Interviewer: What surface of the target does this binder cover?

Designer: A mixed patch of helix, strand and loop on a bacterial archease domain-containing protein. The binder is an 80-residue minibinder with strands and helices of its own.

Interviewer: The target's sequence is: MTPPTSRTEEHIGEWRVSIVADTLEGVFGELARVIAHAAGDPEGEGVAWESLEVSARDPATLLVDAANELIGRGEANGVAYDELANVSLVGGEGGEVALHAQVRGRRVAHWTSPLKAATYHALALEERNGRWRAQVLFDV

The binder starts as: QLELNLKSKYENGRIKFEYDNGERTIRITIKKEISEEKYRELVREVREFLKELLEEHKGEIEMGEVYRELIKFIYLFLRR

Modelled complex:
Amino acid sequence: MTPPTSRTEEHIGEWRVSIVADTLEGVFGELARVIAHAAGDPEGEGVAWESLEVSARDPATLLVDAANELIGRGEANGVAYDELANVSLVGGEGGEVALHAQVRGRRVAHWTSPLKAATYHALALEERNGRWRAQVLFDV
Amino acid sequence: QLELNLKSKYENGRIKFEYDNGERTIRITIKKEISEEKYRELVREVREFLKELLEEHKGEIEMGEVYRELIKFIYLFLRR
Repeated sequence: MTPPTSRTEEHIGEWRVSIVADTLEGVFGELARVIAHAAGDPEGEGVAWESLEVSARDPATLLVDAANELIGRGEANGVAYDELANVSLVGGEGGEVALHAQVRGRRVAHWTSPLKAATYHALALEERNGRWRAQVLFDV
Repeated sequence: QLELNLKSKYENGRIKFEYDNGERTIRITIKKEISEEKYRELVREVREFLKELLEEHKGEIEMGEVYRELIKFIYLFLRR
């Protein structure tokens, strides 16, 4: 099992993040780590596990909505949420998909994240030869 | 009293959220004596409104920012 990896390409006004993982769940985990890493140095206490539940029309859209949940919640709570556990991806009625997970992280003394939001533009999510690849554009 | 208006968009990094007849915005009035059950119902309604708004406006460039700001608002102002 190869750990997920990511690469960030910085451009004026945006970050292009590419992720490779062995599982779709690993894509979401690596996404969380990228967002949390941007938040600053985690010098505070670890927080208790919290529920993370997000739904969307399709898996690619779910990736963006989960990213925005993590950015918004993280900024509000001052927590770099870098760990997902018990990750479940389920299809819903009408083709919708849902992410159910537990999330935690550590408090950040100075929230310095440049990330304003994940966008729906240039979004990619695909599986090829047993590997998942994703691309998310962030406004900065 | 707290007022939200999602029509104000992200351009200044702030969101207002309000409800009136058929506008699909919810004005949220928070009282200090709101029971835990009532608070959870309110959070659920706000999240459902967000889902409907995202579906209606899925192609628009600033919808990711609207999502993020509303989530931030939920955790700053609506959580117990």

How are candidates judged?

Designer: All structures and effects on binding here are computed, with a score standing in for measurement. Each candidate is made from the working design, the best so far, and compared with it. The starting design has no reliable predicted placement on the target.

Interviewer: What does G64V, in the binder's second helix, do?

Designer: It ranks better and becomes the working design. The binder now takes a defined position, with its Val64 against target Tyr120. Valine offers that aromatic ring a small nonpolar surface that glycine lacks, which may help this arrangement settle.

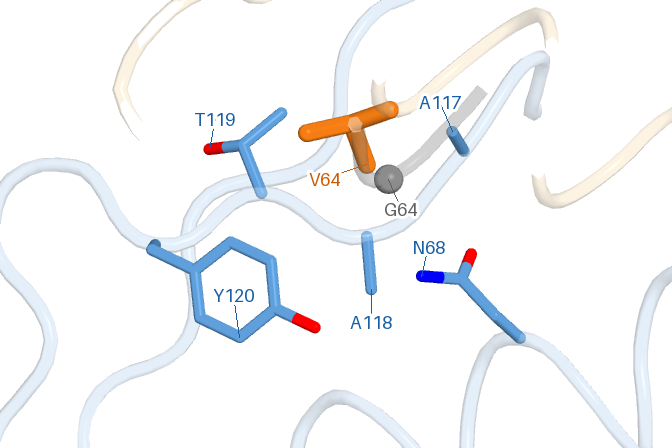
G64V is shown with the old residue in gray, the new one in orange, and target Asn68, Ala117 and Tyr120 in blue. Throughout, dashed lines are the polar contacts of just the one model drawn; the text goes by what most predictions agree on, which may be fewer bonds.

Interviewer: And L76M, farther along that helix?

Designer: It ranks far worse. Binder Leu76 rests on target Ala76, and with methionine the binder has no dependable placement. Both are hydrophobic, so leucine's branched, less flexible shape may be what matters.

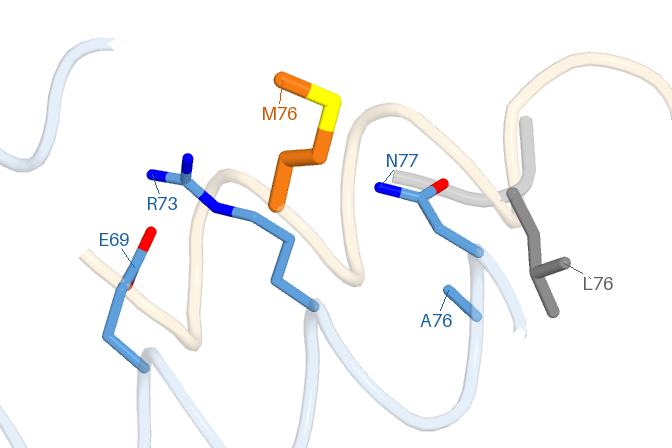
L76M appears beside target Glu69, Arg73, Ala76 and Asn77.

Interviewer: How does V64R fare?

Designer: It is far inferior by the score. Binder Val64 lies against target Tyr120, whereas the arginine candidate has no clear docking. A long, charged side chain probably fits poorly where a compact one sits.

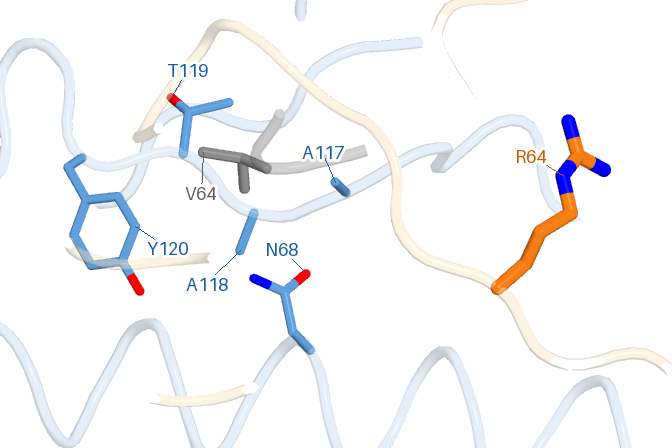
V64R is drawn with target Asn68, Ala117 and Tyr120.

Interviewer: What about N12D, in a binder loop?

Designer: That ranks far worse, and the predicted complex becomes uncertain. The substitution adds a negative charge with little change in size, but binder Asn12 has no consistent contact with the target, so the contacts don't explain the loss.

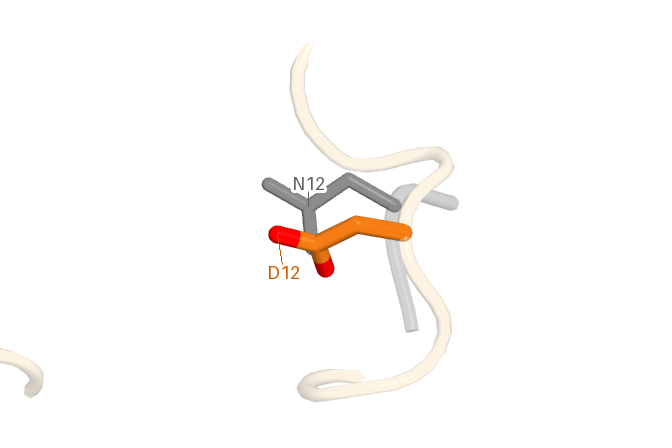
N12D is shown with no target residue near enough to draw.

Interviewer: What happens with L54K, in the first helix?

Designer: The candidate ranks far worse. Binder Leu54 presses against target Tyr120, and lysine leaves the binder without a settled position. Putting a charge into that nonpolar contact is likely to be costly.

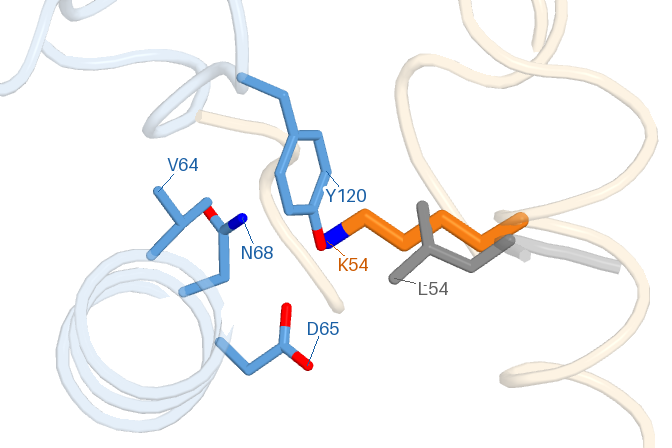
L54K appears with target Val64, Asp65, Asn68 and Tyr120.

Interviewer: And L54R at the same position?

Designer: It too is far inferior by the score, with no reliable arrangement to replace leucine's contact with target Tyr120. Arginine can stack on aromatic rings, and target Asp65 is nearby, but neither opportunity seems to make up for the leucine.

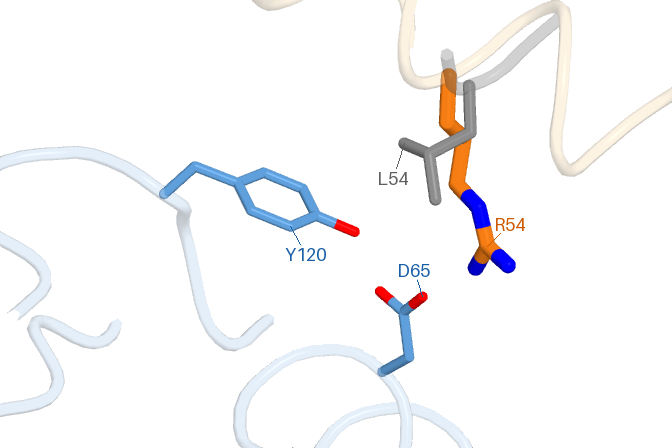
L54R is drawn near target Asp65 and Tyr120.

Interviewer: How does L6F, in the first strand, do together with V64G?

Designer: The pair ranks far worse and cannot be placed with confidence. Binder Leu6 has no lasting target contact, while removing binder Val64 takes away its packing on target Tyr120. That reversal alone would recreate the unsettled starting design, so the phenylalanine's own effect is unclear.

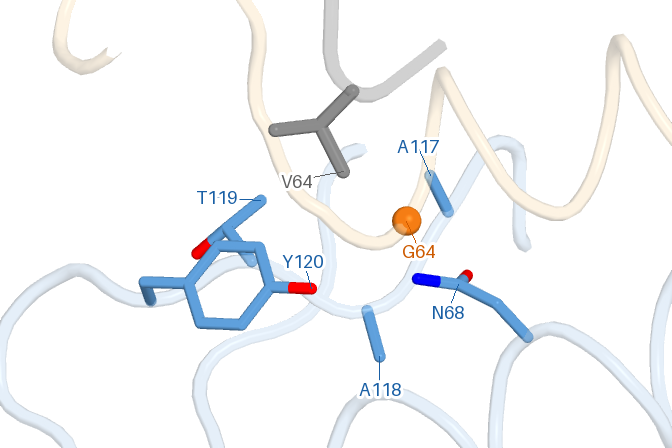
The V64G substitution is shown with target Asn68, Ala117 and Tyr120.

Interviewer: What comes of K51T, in the first helix?

Designer: It ranks far worse. Binder Lys51 hydrogen-bonds to target Ser55, including its backbone, and with threonine the docking is unresolved. Threonine is probably too short to reach, and its branching near the backbone also suits helices less well.

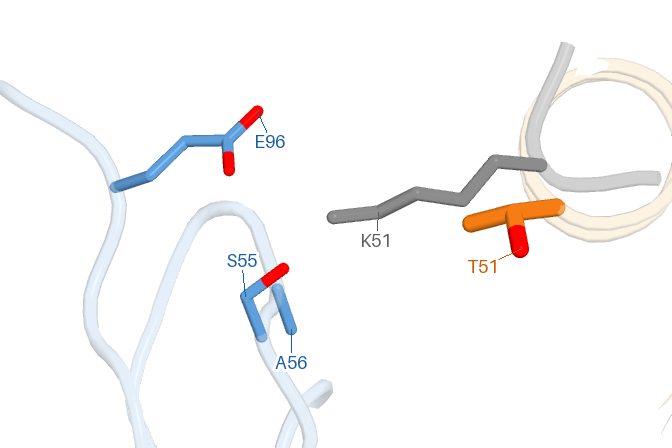
K51T appears alongside target Ser55, Ala56 and Glu96.

Interviewer: And R47F, one helical turn earlier?

Designer: By the score, it is far inferior. Binder Arg47 forms a salt bridge with target Glu69, which phenylalanine cannot make. The candidate has no definite placement, suggesting that this arrangement leans on the charge pair.

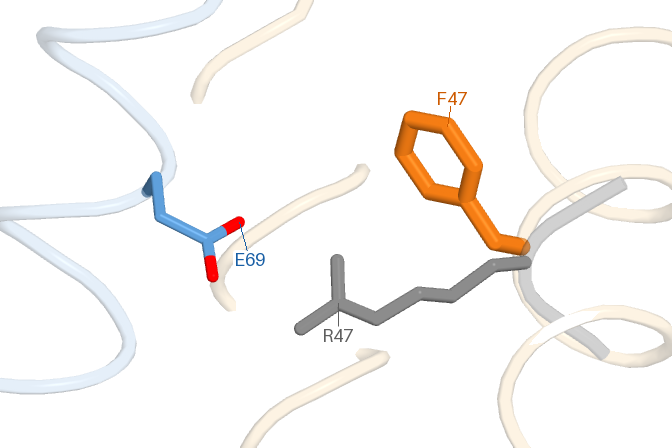
R47F is shown next to target Glu69.

Interviewer: What does L54Y give?

Designer: A candidate that ranks far worse. Binder Leu54's contact with target Tyr120 gives way to an uncertain complex. Tyrosine is uncharged, so charge cannot explain every loss here; all three replacements are longer and more polar than leucine, which may be the shared problem.

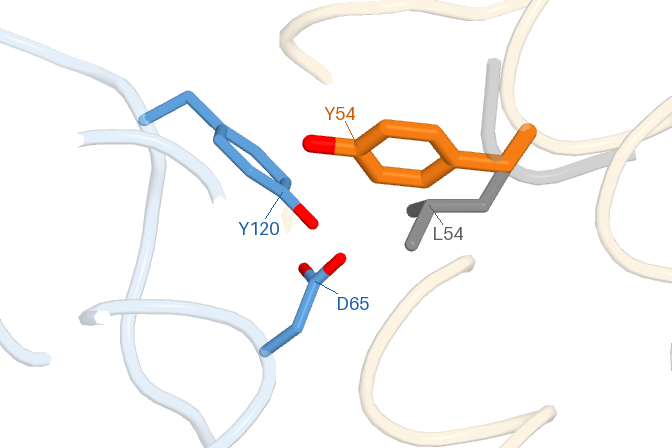
L54Y is drawn with target Asp65 and Tyr120.

Interviewer: How about R47Y with R80D, at the binder's C-terminus?

Designer: Together they rank far worse, with no trustworthy docking. Tyrosine cannot keep binder Arg47's salt bridge to target Glu69, while binder Arg80 has no regular partner on the target. The lost bridge would fit the R47F result, but neither substitution is tested alone.

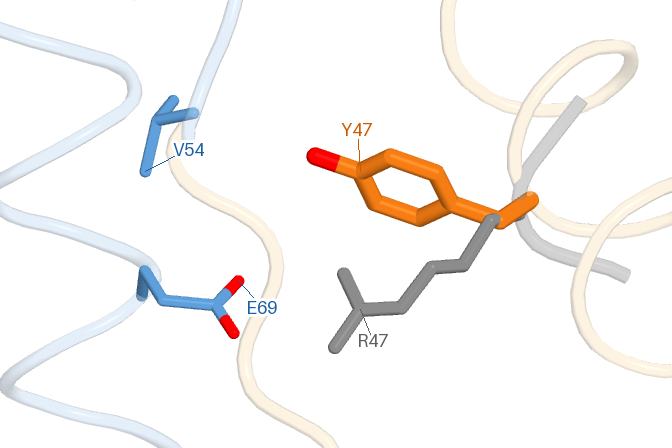
The R47Y substitution appears near target Val54 and Glu69.

Interviewer: And I61M, in the loop between the helices, with R80Q?

Designer: That combination is far inferior by the score. Binder Ile61 sits against target Asp139, binder Arg80 has no steady partner, and the candidate's position is undefined. Altered loop packing could be responsible, though so could the lost terminal charge.

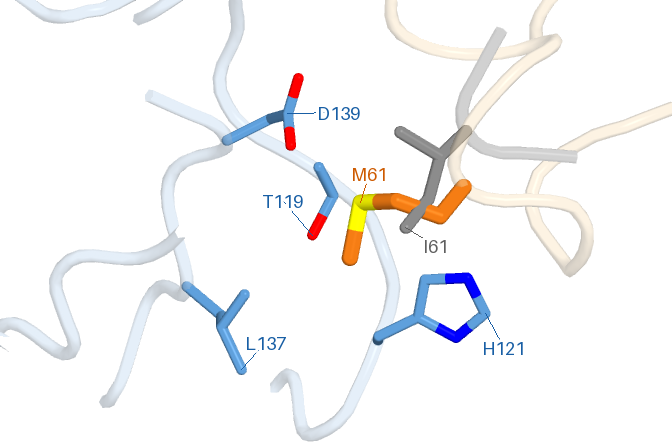
The I61M substitution is shown with target Thr119, His121, Leu137 and Asp139.

Interviewer: What is the result of Y67L, in the second helix?

Designer: It ranks far worse, and the binder loses its clear placement. Binder Tyr67 makes no persistent target contact in the working design, so the contacts leave unexplained why trading its ring for a smaller aliphatic group costs so much.

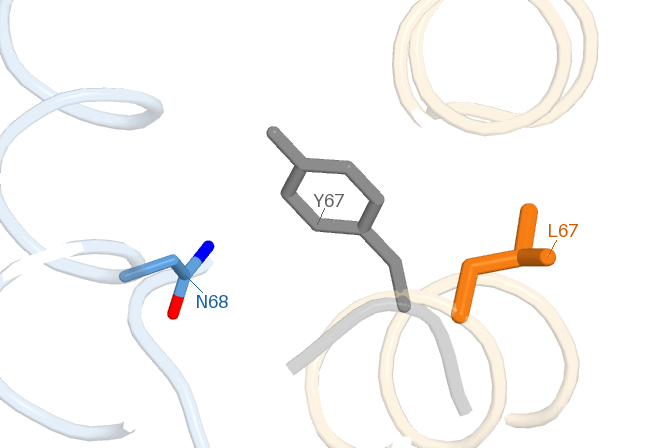
Y67L is drawn beside target Asn68.

Interviewer: And I61V, back in the loop?

Designer: This also ranks far worse. Binder Ile61 touches target Asp139, while the valine candidate has no reliable docking. Valine keeps the branching but is one carbon smaller, so the packing may depend on isoleucine's exact shape.

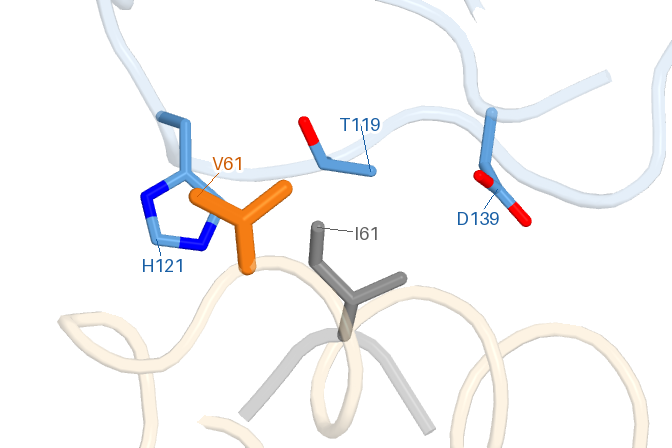
I61V appears with target Thr119, His121 and Asp139.

Interviewer: What about K16Y, in the second strand, with K31P, in a loop?

Designer: The pair ranks far better, and both substitutions enter the working design. Neither lysine has a stable target contact, nor does the new binder Tyr16, but binder Pro31 lies against target Ser51 and Glu53.

The whole binder also shifts. Its Arg14 gains packing and a salt bridge with target Glu53, and its Arg24 meets target Tyr120. It gives up the salt bridges from its Arg47 to target Glu69 and from its Glu55 to target Arg57, along with the hydrogen bond from its Lys51 to the backbone of target Ser55.

Proline may stiffen the loop against the target's strand, while tyrosine, which suits strands, may support the binder's fold. Since they arrive together, neither can take the credit alone.

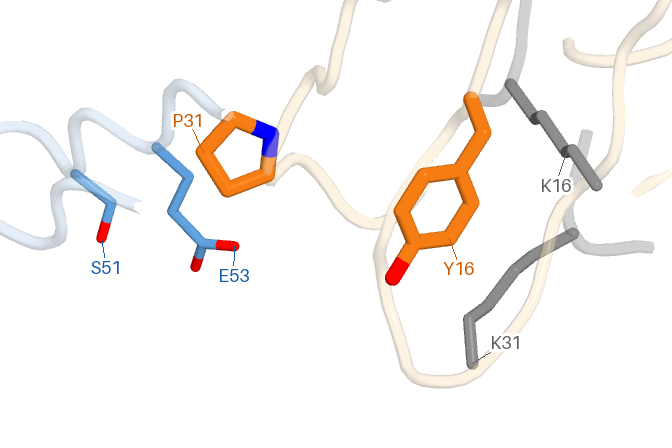
K31P and K16Y are shown with target Ser51 and Glu53.

Interviewer: How does I26L, in the third strand, compare?

Designer: It is far inferior by the score, leaving the complex unresolved. Binder Ile26 has no sustained target contact, so the interface offers no explanation. Isoleucine generally favors strands more than leucine does, so the effect may lie within the binder.

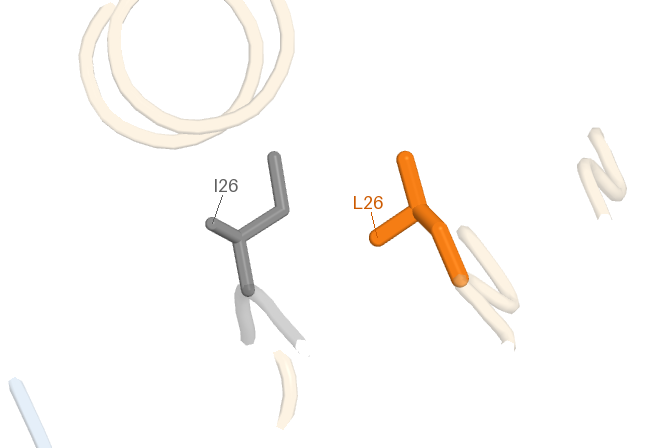
I26L appears with no target residue within drawing range.

Interviewer: What does V64G do on its own at this stage?

Designer: It ranks better, and the working design takes glycine back. Binder Val64 packs against target Ala117 and Tyr120, whereas Gly64 makes a backbone hydrogen bond to target Asn68. Binder Glu62 also gains a hydrogen bond to target His121, though binder Lys72 loses its salt bridge with target Glu75.

In the shifted arrangement, dropping the side chain may let the backbone approach more closely. Valine is preferred before K16Y and K31P, and glycine after them, so the better residue depends on the rest of the design.

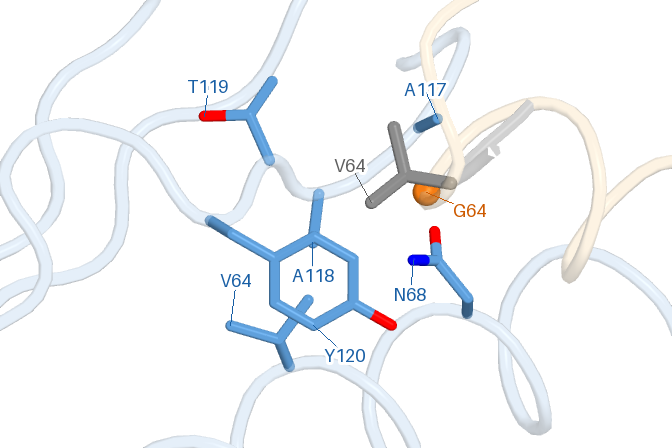
V64G is drawn among target Asn68, Ala117, Ala118 and Tyr120.

Interviewer: And R27K, in the third strand, with Y75M, in the second helix?

Designer: They rank far worse, with no convincing placement. Binder Arg27 forms a salt bridge with target Glu96, and binder Tyr75 both packs against and hydrogen-bonds to target Arg73. Lysine keeps the charge but has less reach, and methionine lacks tyrosine's ring and hydroxyl. Either change, or both, could account for the loss.

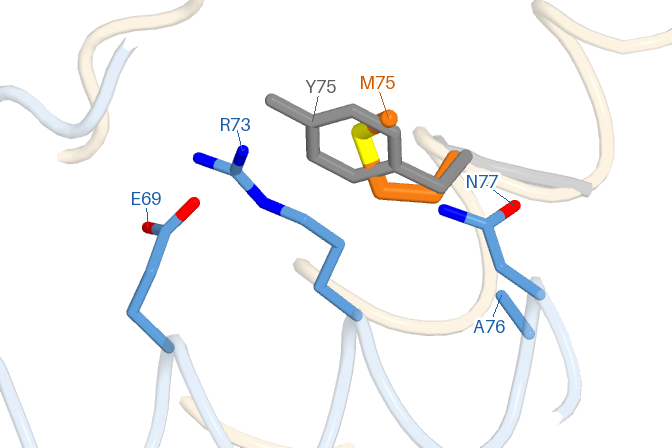
The Y75M substitution appears beside target Glu69, Arg73, Ala76 and Asn77.

Interviewer: Which design is best overall?

Designer: The one carrying K16Y and K31P, with position 64 back at its original glycine. It ranks far better than the start, and its interface is predicted with confidence.

Its sequence is: QLELNLKSKYENGRIYFEYDNGERTIRITIPKEISEEKYRELVREVREFLKELLEEHKGEIEMGEVYRELIKFIYLFLRR

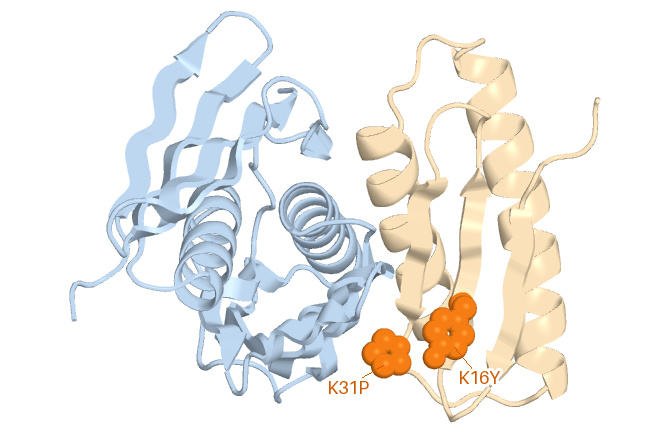
The whole complex shows the target in pale blue and the binder in pale orange, with the K16Y and K31P side chains as orange spheres.

Interviewer: So what does this target want from a binder?

Designer: The predictions favor a helix laid along the target's helical stretch from Asp65 to Asn77. Aromatic and aliphatic side chains supply much of the packing: binder Tyr67 on target Asp65, Asn68 and Glu69, binder Ile71 on target Glu69, Gly72 and Arg73, binder Tyr75 on target Arg73, and binder Leu76 on target Ala76. Long basic side chains accompany them. Binder Arg68 pairs with target Glu75 and reaches the backbone of target Lys116, binder Lys72 lies along the helix, and binder Arg79 hydrogen-bonds to the backbone of target Ala76.

At the target's strands, they favor arginines facing acids, with binder Arg14 at target Glu53 and binder Arg27 at target Glu96. The compact binder Thr29 and Pro31 also sit on target Glu53, and the proline is best kept with binder Tyr16. Near the target's loop, binder Arg24 covers target Tyr120 and binder Glu62 hydrogen-bonds to target His121, while binder Gly64 offers its backbone to target Asn68.

The predictions disfavor I26L and the R27K and Y75M pair. They also disfavor arginine at binder position 64, longer and more polar residues at 54, and the replacements tried for binder Asn12, Arg47, Lys51, Ile61, Tyr67 and Leu76. Those latter results come from before the binder shifts, and position 64 shows that a preference can reverse once the binder sits differently.